Engineer: What surface of odorant-binding protein 13, from Ditrysia, does this nanobody cover?

Analyst: A mostly helical patch with adjoining loops, mixing hydrophobic and polar side chains. Every structure and binding outcome here is predicted; none is measured.

Engineer: The target sequence is MCWKQFLFIVFICGSHALSRQQLRKTGNIMKKSCMGKIKDVTEEQVAAATIGQFIEDKNVMCYLACIYQLSGLVKNGKFSYDAAIKQVDIMYPPDMKEAFKQSVTNCKGIADKYKDLCEVAFYITRCIYEDNPSNFVV

The starting binder is DVQLVESGGGLVQPGGSLRLSCAASESAISKYVMAWYRQGPGEQRELVAVITYDGITAYADSVKGRFTISRDNAKNMVYLLMSNLRPEDTAVYYCNRNFRGPWGQGTQVTVSS

In silico complex, binder last:
Amino acid sequence: MCWKQFLFIVFICGSHALSRQQLRKTGNIMKKSCMGKIKDVTEEQVAAATIGQFIEDKNVMCYLACIYQLSGLVKNGKFSYDAAIKQVDIMYPPDMKEAFKQSVTNCKGIADKYKDLCEVAFYITRCIYEDNPSNFVV
Amino acid sequence: DVQLVESGGGLVQPGGSLRLSCAASESAISKYVMAWYRQGPGEQRELVAVITYDGITAYADSVKGRFTISRDNAKNMVYLLMSNLRPEDTAVYYCNRNFRGPWGQGTQVTVSS
């Protein structure tokens, strides 16, 4: 139906999703904001986490908790599995979504092991990386 | 399915101020992260500001210190107070719930002398 209109109408289909570049820019804003809030976290520590080197440092853990909060993964002070699955559907390319959701599912039990959101965010993130390192190509 | 309606845009001189509003339909926003995006001519939408349901905020470097995002959950409203506006702030501004579509029409902000 889009092409049967004889007037020269450009139909923009699929304009609802963010591109990978837009999501990367959004993530950079969150990184800068969370580094400002967690003043003792360093660029080196954050960079290490992005390549799967998880330094067990409270500042790194709370930095990741801040990222989780800004990403909408935290409800009522707690990690939300349902929110995390929905965000994977929004943020990840179709070819990565199912593997990432499986890793989130495999790692969700970690949220019950810790009371501190900083520790929850850190150990869930590490578990997701160790479950499938390809999850970290975003 | 939420509908977001942006308003409050207009023509303003450099150094001026505007307050953008976003009215949400149907569903309460209280459980969601809310955001403002903008799209300049020939550009992709880019994030301007984020606010969590409990008030944690983040801003793009280009607007930090000049723009303030806020929310009124009881009224289902999100706001963007823009101060000290510059020509490079010229864009269509879009409200967004939880980083997902659909997008509304947006509200045009034009900063020109």

Numbering runs sequentially along each chain, without an antibody scheme, and the best design so far is the template. Do K31Y in CDR1, Y53L in CDR2 and R100L in CDR3 sacrifice binding strength?

Analyst: No, predicted strength is preserved, and the template stays. L53 rests on target G72, giving up tyrosine's contacts with V74, K75 and the N76 backbone, but binder D54 takes over at K75 and N76. L100 adds target M91 to I90, while Y31 still only grazes K75.

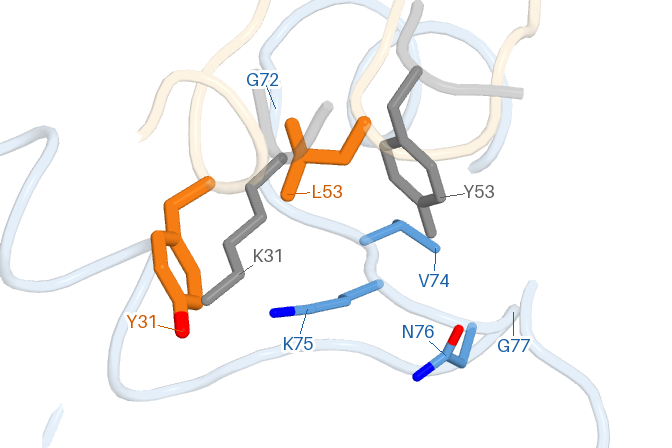
Y53L and K31Y near target G72 and V74 to G77, with old side chains gray, new ones orange and target residues blue. Dashes in these pictures mark polar contacts in a single prediction; some don't hold up in repeat predictions, and the text doesn't count them.

Engineer: Tell me whether V50L, in CDR2, leaves binding better or worse.

Analyst: Better, as modelled, so it enters the template. Valine hardly reaches target L70, whereas the longer leucine packs against both L70 and M30, probably filling a hydrophobic gap.

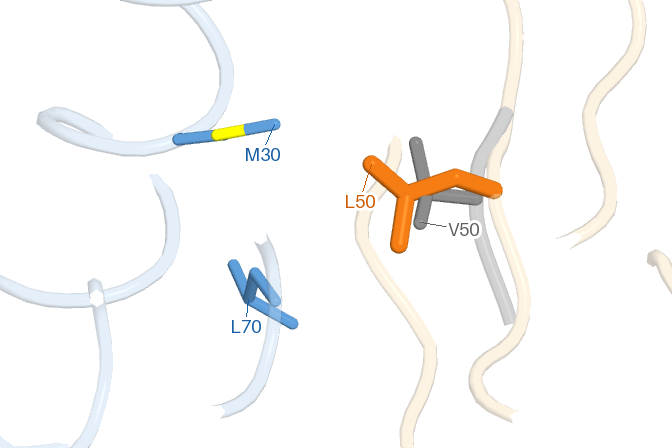
V50L beside target M30 and L70.

Engineer: True or false: with L50R, Y59F in CDR2 and N98A in CDR3, the binder no longer binds as well.

Analyst: True, it is predicted to bind far less well. No reliable pose emerges. Arginine's charge may suit target M30 and L70 poorly, but alanine also cannot keep N98's hydrogen bond to target Q87, and no single change can be blamed.

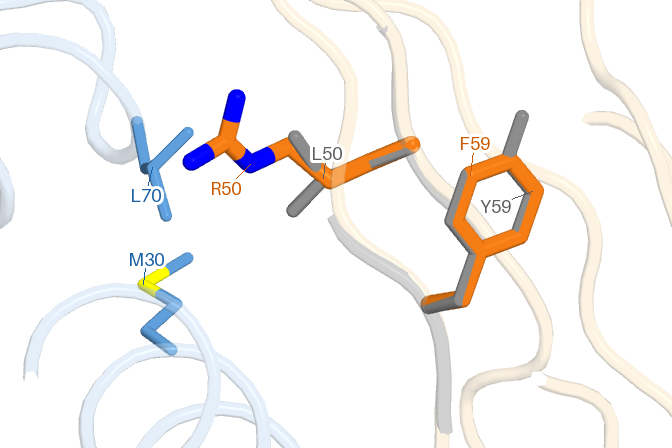
L50R and Y59F laid onto the earlier pose, with target M30 and L70.

Engineer: Would you expect K31D to loosen the hold?

Analyst: No, it is expected to tighten it, and we keep it. K31's backbone hydrogen bond to target K75 gives way to a faint contact. That doesn't explain the gain, though removing a positive charge near a lysine might.

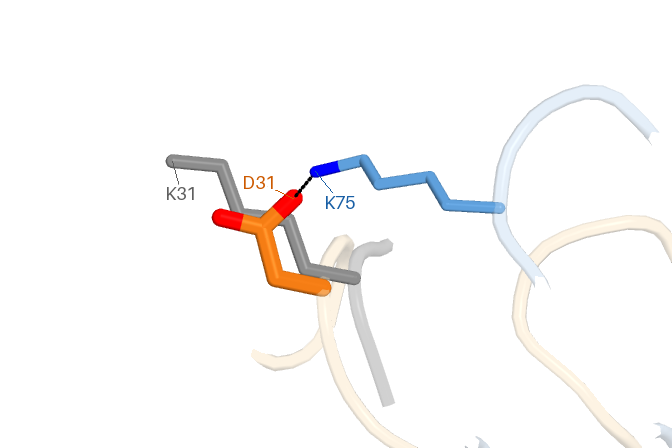
K31D beside target K75.

Engineer: Is V33S, in CDR1, favourable?

Analyst: No, it is predicted to be strongly unfavourable on this template. Valine only brushes target L70, S71 and G72, yet with serine the binder finds no dependable placement. Such light contacts leave the loss unexplained.

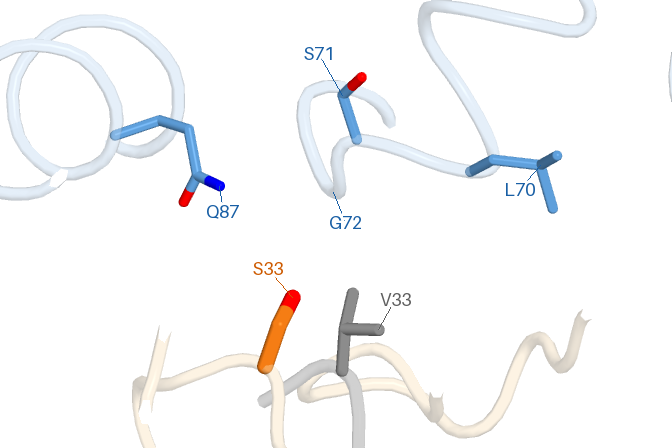
V33S with target L70, S71, G72 and Q87.

Engineer: Which way does affinity move with G101N, in CDR3?

Analyst: Computed affinity stays put, as does the template. Glycine's backbone hydrogen bond with target H16 is replaced by glancing contacts with S15, H16 and A17, so that bond seems dispensable.

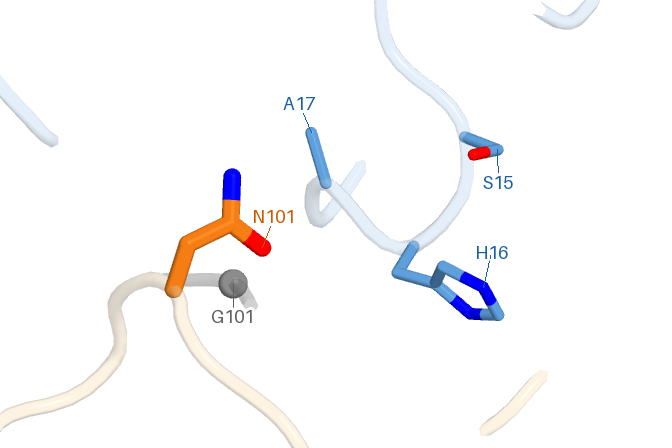
G101N near target S15, H16 and A17.

Engineer: Do T52S and I56L in CDR2, with R100Y and P102V in CDR3, cost binding strength?

Analyst: No, predicted strength improves, and all four go into the template. L56 extends packing from target Q69 to K37 and L70, and binder D54 gains a hydrogen bond to Q69. Y100 lies against target I90, as arginine did. S52 lets go of L70, and V102 makes no lasting contact. The wider packing may help, but the credit can't be divided.

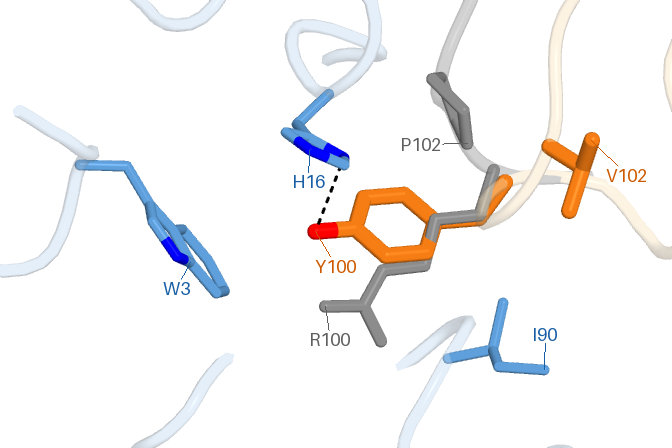
R100Y and P102V with target W3, H16 and I90.

Engineer: Is binding better or worse with N98L?

Analyst: Neither; it is modelled as about equal, so N98 stays. Leucine forfeits the hydrogen bond to target Q87 and only skims T26, M30, L70 and Q87. That bond appears optional too.

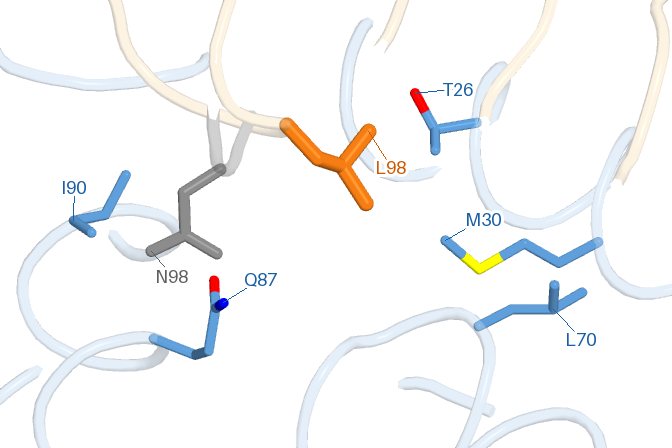
N98L among target T26, M30, L70, Q87 and I90.

Engineer: True or false: V33T, L50V and N98L together weaken binding.

Analyst: False; predicted binding is about as good, and the template stands. V50 loses target M30, but L98 now packs there in place of the Q87 bond. T33 packs on target L70 and hydrogen-bonds to the backbone of L70 and G72. These gains may offset the shorter valine.

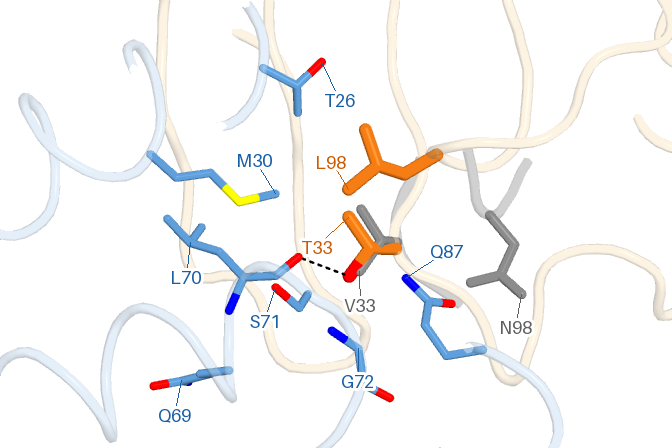
V33T and N98L with target M30, Q69 to G72, and Q87.

Engineer: Would you expect L56N, T57N, Y59I and F99A to loosen the hold?

Analyst: Yes, the modelled hold loosens greatly. In CDR3, F99 lies against target T26, M30, S71 and Q87, and alanine abandons them all. N56 swaps packing on K37 and Q69 for hydrogen bonds. N57 keeps its backbone bonds to target S33 and K37, and position 59 remains marginal. Losing the ring is a plausible cause, though it isn't isolated.

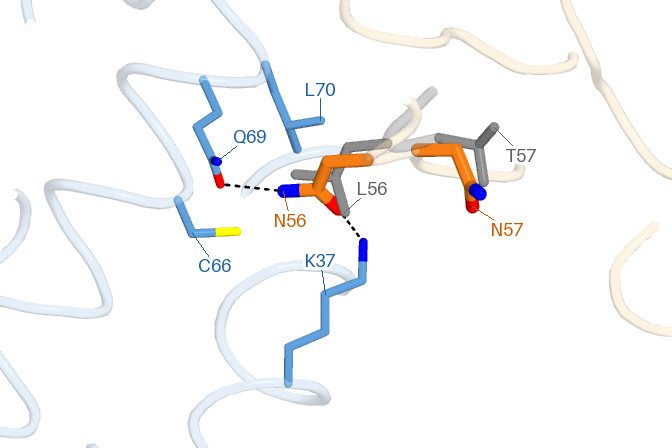
L56N and T57N with target K37, C66, Q69 and L70.

Engineer: Is F99R a favourable change?

Analyst: No, it is predicted to be unfavourable. Arginine hydrogen-bonds to target Q87 but loses the ring's broad packing, suggesting that this site prefers hydrophobic bulk to a charged group.

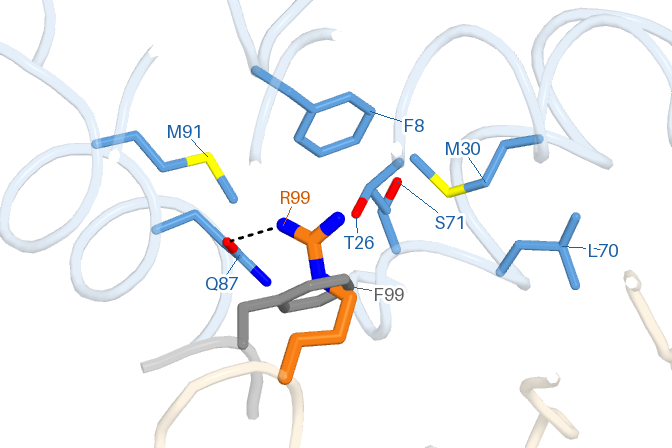
F99R among target T26, M30, L70, S71, Q87 and M91.

Engineer: Where does affinity go with V33S, L50Q, S52G and Y100F?

Analyst: Downward, in the prediction. Binder S33 and Q50 both hydrogen-bond to the target's L70 backbone, and Q50 still packs on M30 and L70. G52 makes only light contact, F100 adds A83, K86 and Q87 to I90, and binder N98 loses its Q87 bond. Polar glutamine in a hydrophobic spot or a more flexible CDR2 could be costly, but the contacts don't settle it.

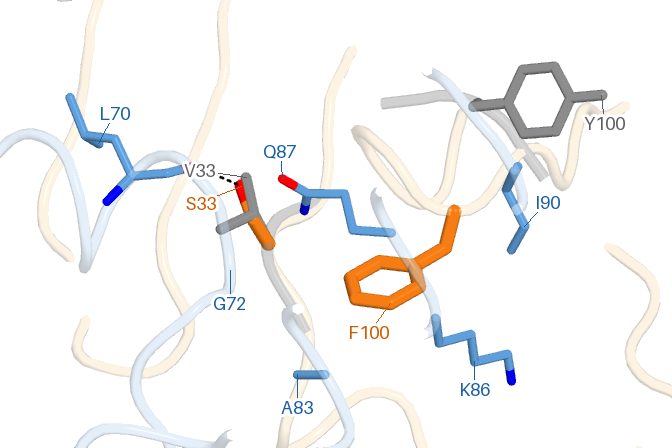
Y100F and V33S with target L70, G72, A83, K86, Q87 and I90, the old binder laid onto the new pose.

Engineer: Do V33S, Y53S and V102P sacrifice strength?

Analyst: No, computed strength improves, making this the template. Binder S33 hydrogen-bonds to the backbone of target Q69, L70 and G72. S53 trades tyrosine's contacts along V74 to G77 for a bond to the V74 backbone, while P102 stays clear of the target. Binder S52 now packs on L70, and framework Y37 bonds to target T26. The small side chains may let the loops seat closer. Since V33S alone fares badly on an earlier template, its effect seems to depend on its surroundings.

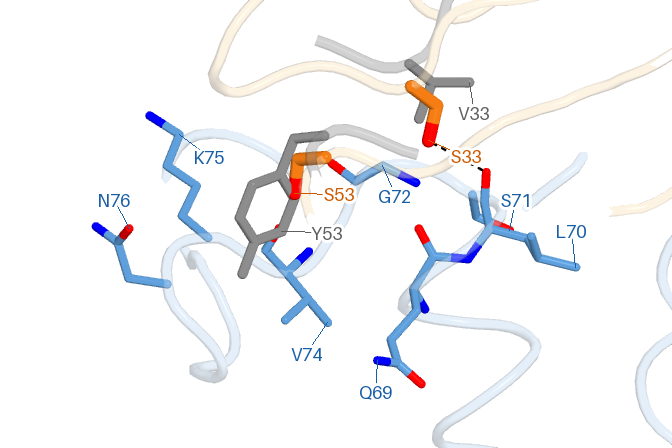
V33S and Y53S along target Q69 to G72 and V74 to N76.

Engineer: Tell me whether D31G leaves binding better or worse.

Analyst: Neither; predicted binding is about level, and D31 stays. Aspartate packs on target K75 in this template, while glycine scarcely meets it. Perhaps the earlier gain owes more to removing lysine than to adding an acid.

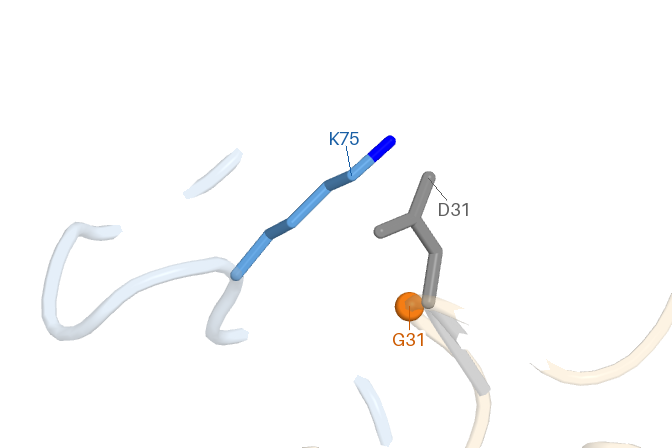
D31G beside target K75.

Engineer: True or false: with D31E, plus D54Y and A58I in CDR2, the binder binds less well.

Analyst: True, far less well by prediction. E31 gains a salt bridge to target K75, Y54 leaves Q69 for V74 to G77, and I58 spreads from L70 to I29, M30 and target S33. However, binder L50 loses M30, and the binder's serines 33 and 53 lose their bonds to G72 and V74. The added bulk may push these residues out of place.

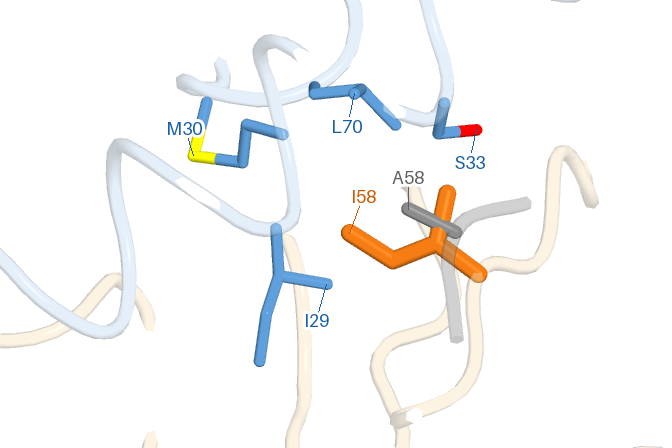
A58I against target I29, M30, S33 and L70.

Engineer: Would you expect S53Y to loosen the hold?

Analyst: Yes, the predicted hold loosens. Tyrosine packs on target V74 and N76 and bonds to the G77 backbone, but serine's bond to V74 disappears, as does binder Y37's to T26. This isolates position 53: serine suits this template better.

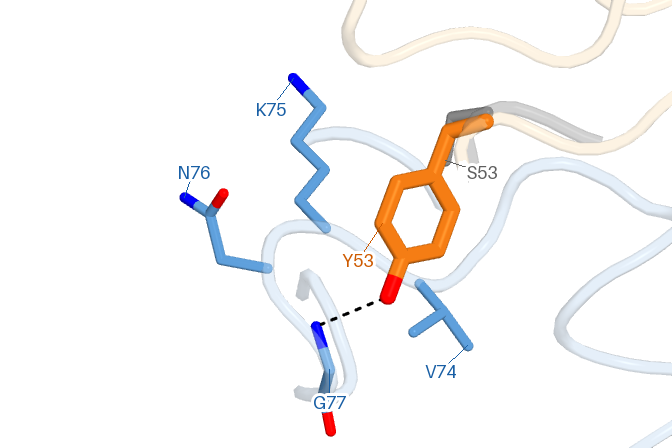
S53Y with target V74, K75, N76 and G77.

Engineer: And is S53R favourable?

Analyst: No, it is modelled as unfavourable. Arginine loses the V74 bond and only grazes target K75 and N76. Binder Y37, S52 and Y100 also lose contacts with T26, L70 and K86, respectively. As with tyrosine, a large side chain here seems to disturb the wider fit.

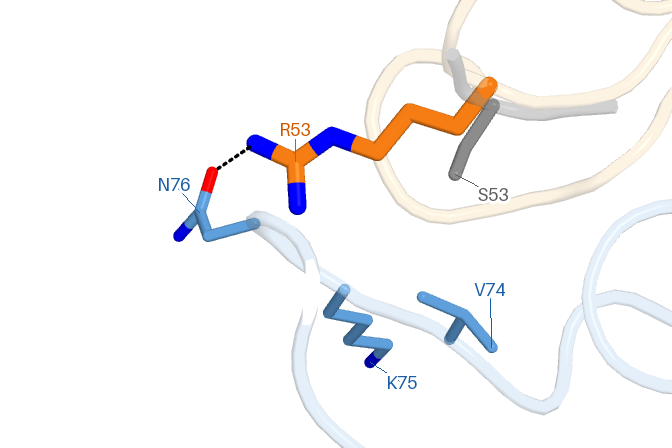
S53R near target V74, K75 and N76.

Engineer: Which design is best overall?

Analyst: The current template, carrying K31D, V33S, V50L, T52S, Y53S, I56L and R100Y. It has a confidently modelled interface and is predicted to bind far better than the start.

Its sequence is DVQLVESGGGLVQPGGSLRLSCAASESAISDYSMAWYRQGPGEQRELVALISSDGLTAYADSVKGRFTISRDNAKNMVYLLMSNLRPEDTAVYYCNRNFYGPWGQGTQVTVSS

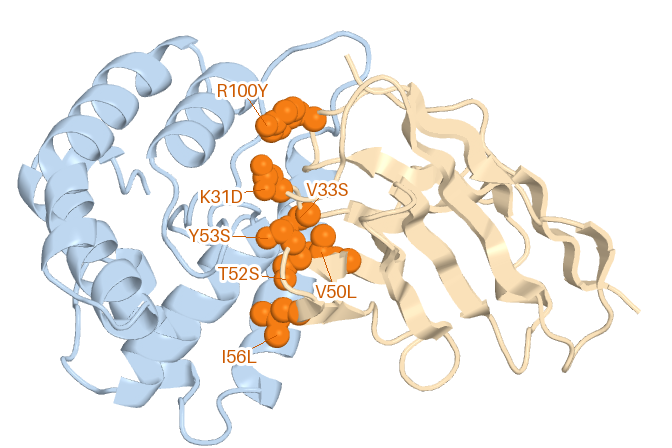
The final complex, target pale blue and binder pale orange, with side chains that differ from the start as orange spheres.

Engineer: So what does this target want from a binder?

Analyst: The predictions favor hydrophobic cover for target M30 and L70, from leucine at binder position 50 and phenylalanine at 99. Leucine at 56 and tyrosine at 100 extend the packing to target K37 and I90, though neither change is tested alone. Serines at 33 and 53, together, suit the exposed backbone from Q69 to V74. The binder's framework contributes too, with Y37 and W103 on target L18, L47 on T26 and I29, and D61 pairing with K32. Positions 98 and 101 tolerate the substitutions tried.

The predictions argue against lysine at 31, arginine at 99, large residues at 53, and V33S alone. Less certainly, since these come in combinations, they disfavor polar or charged residues at 50 and added bulk at 54 and 58.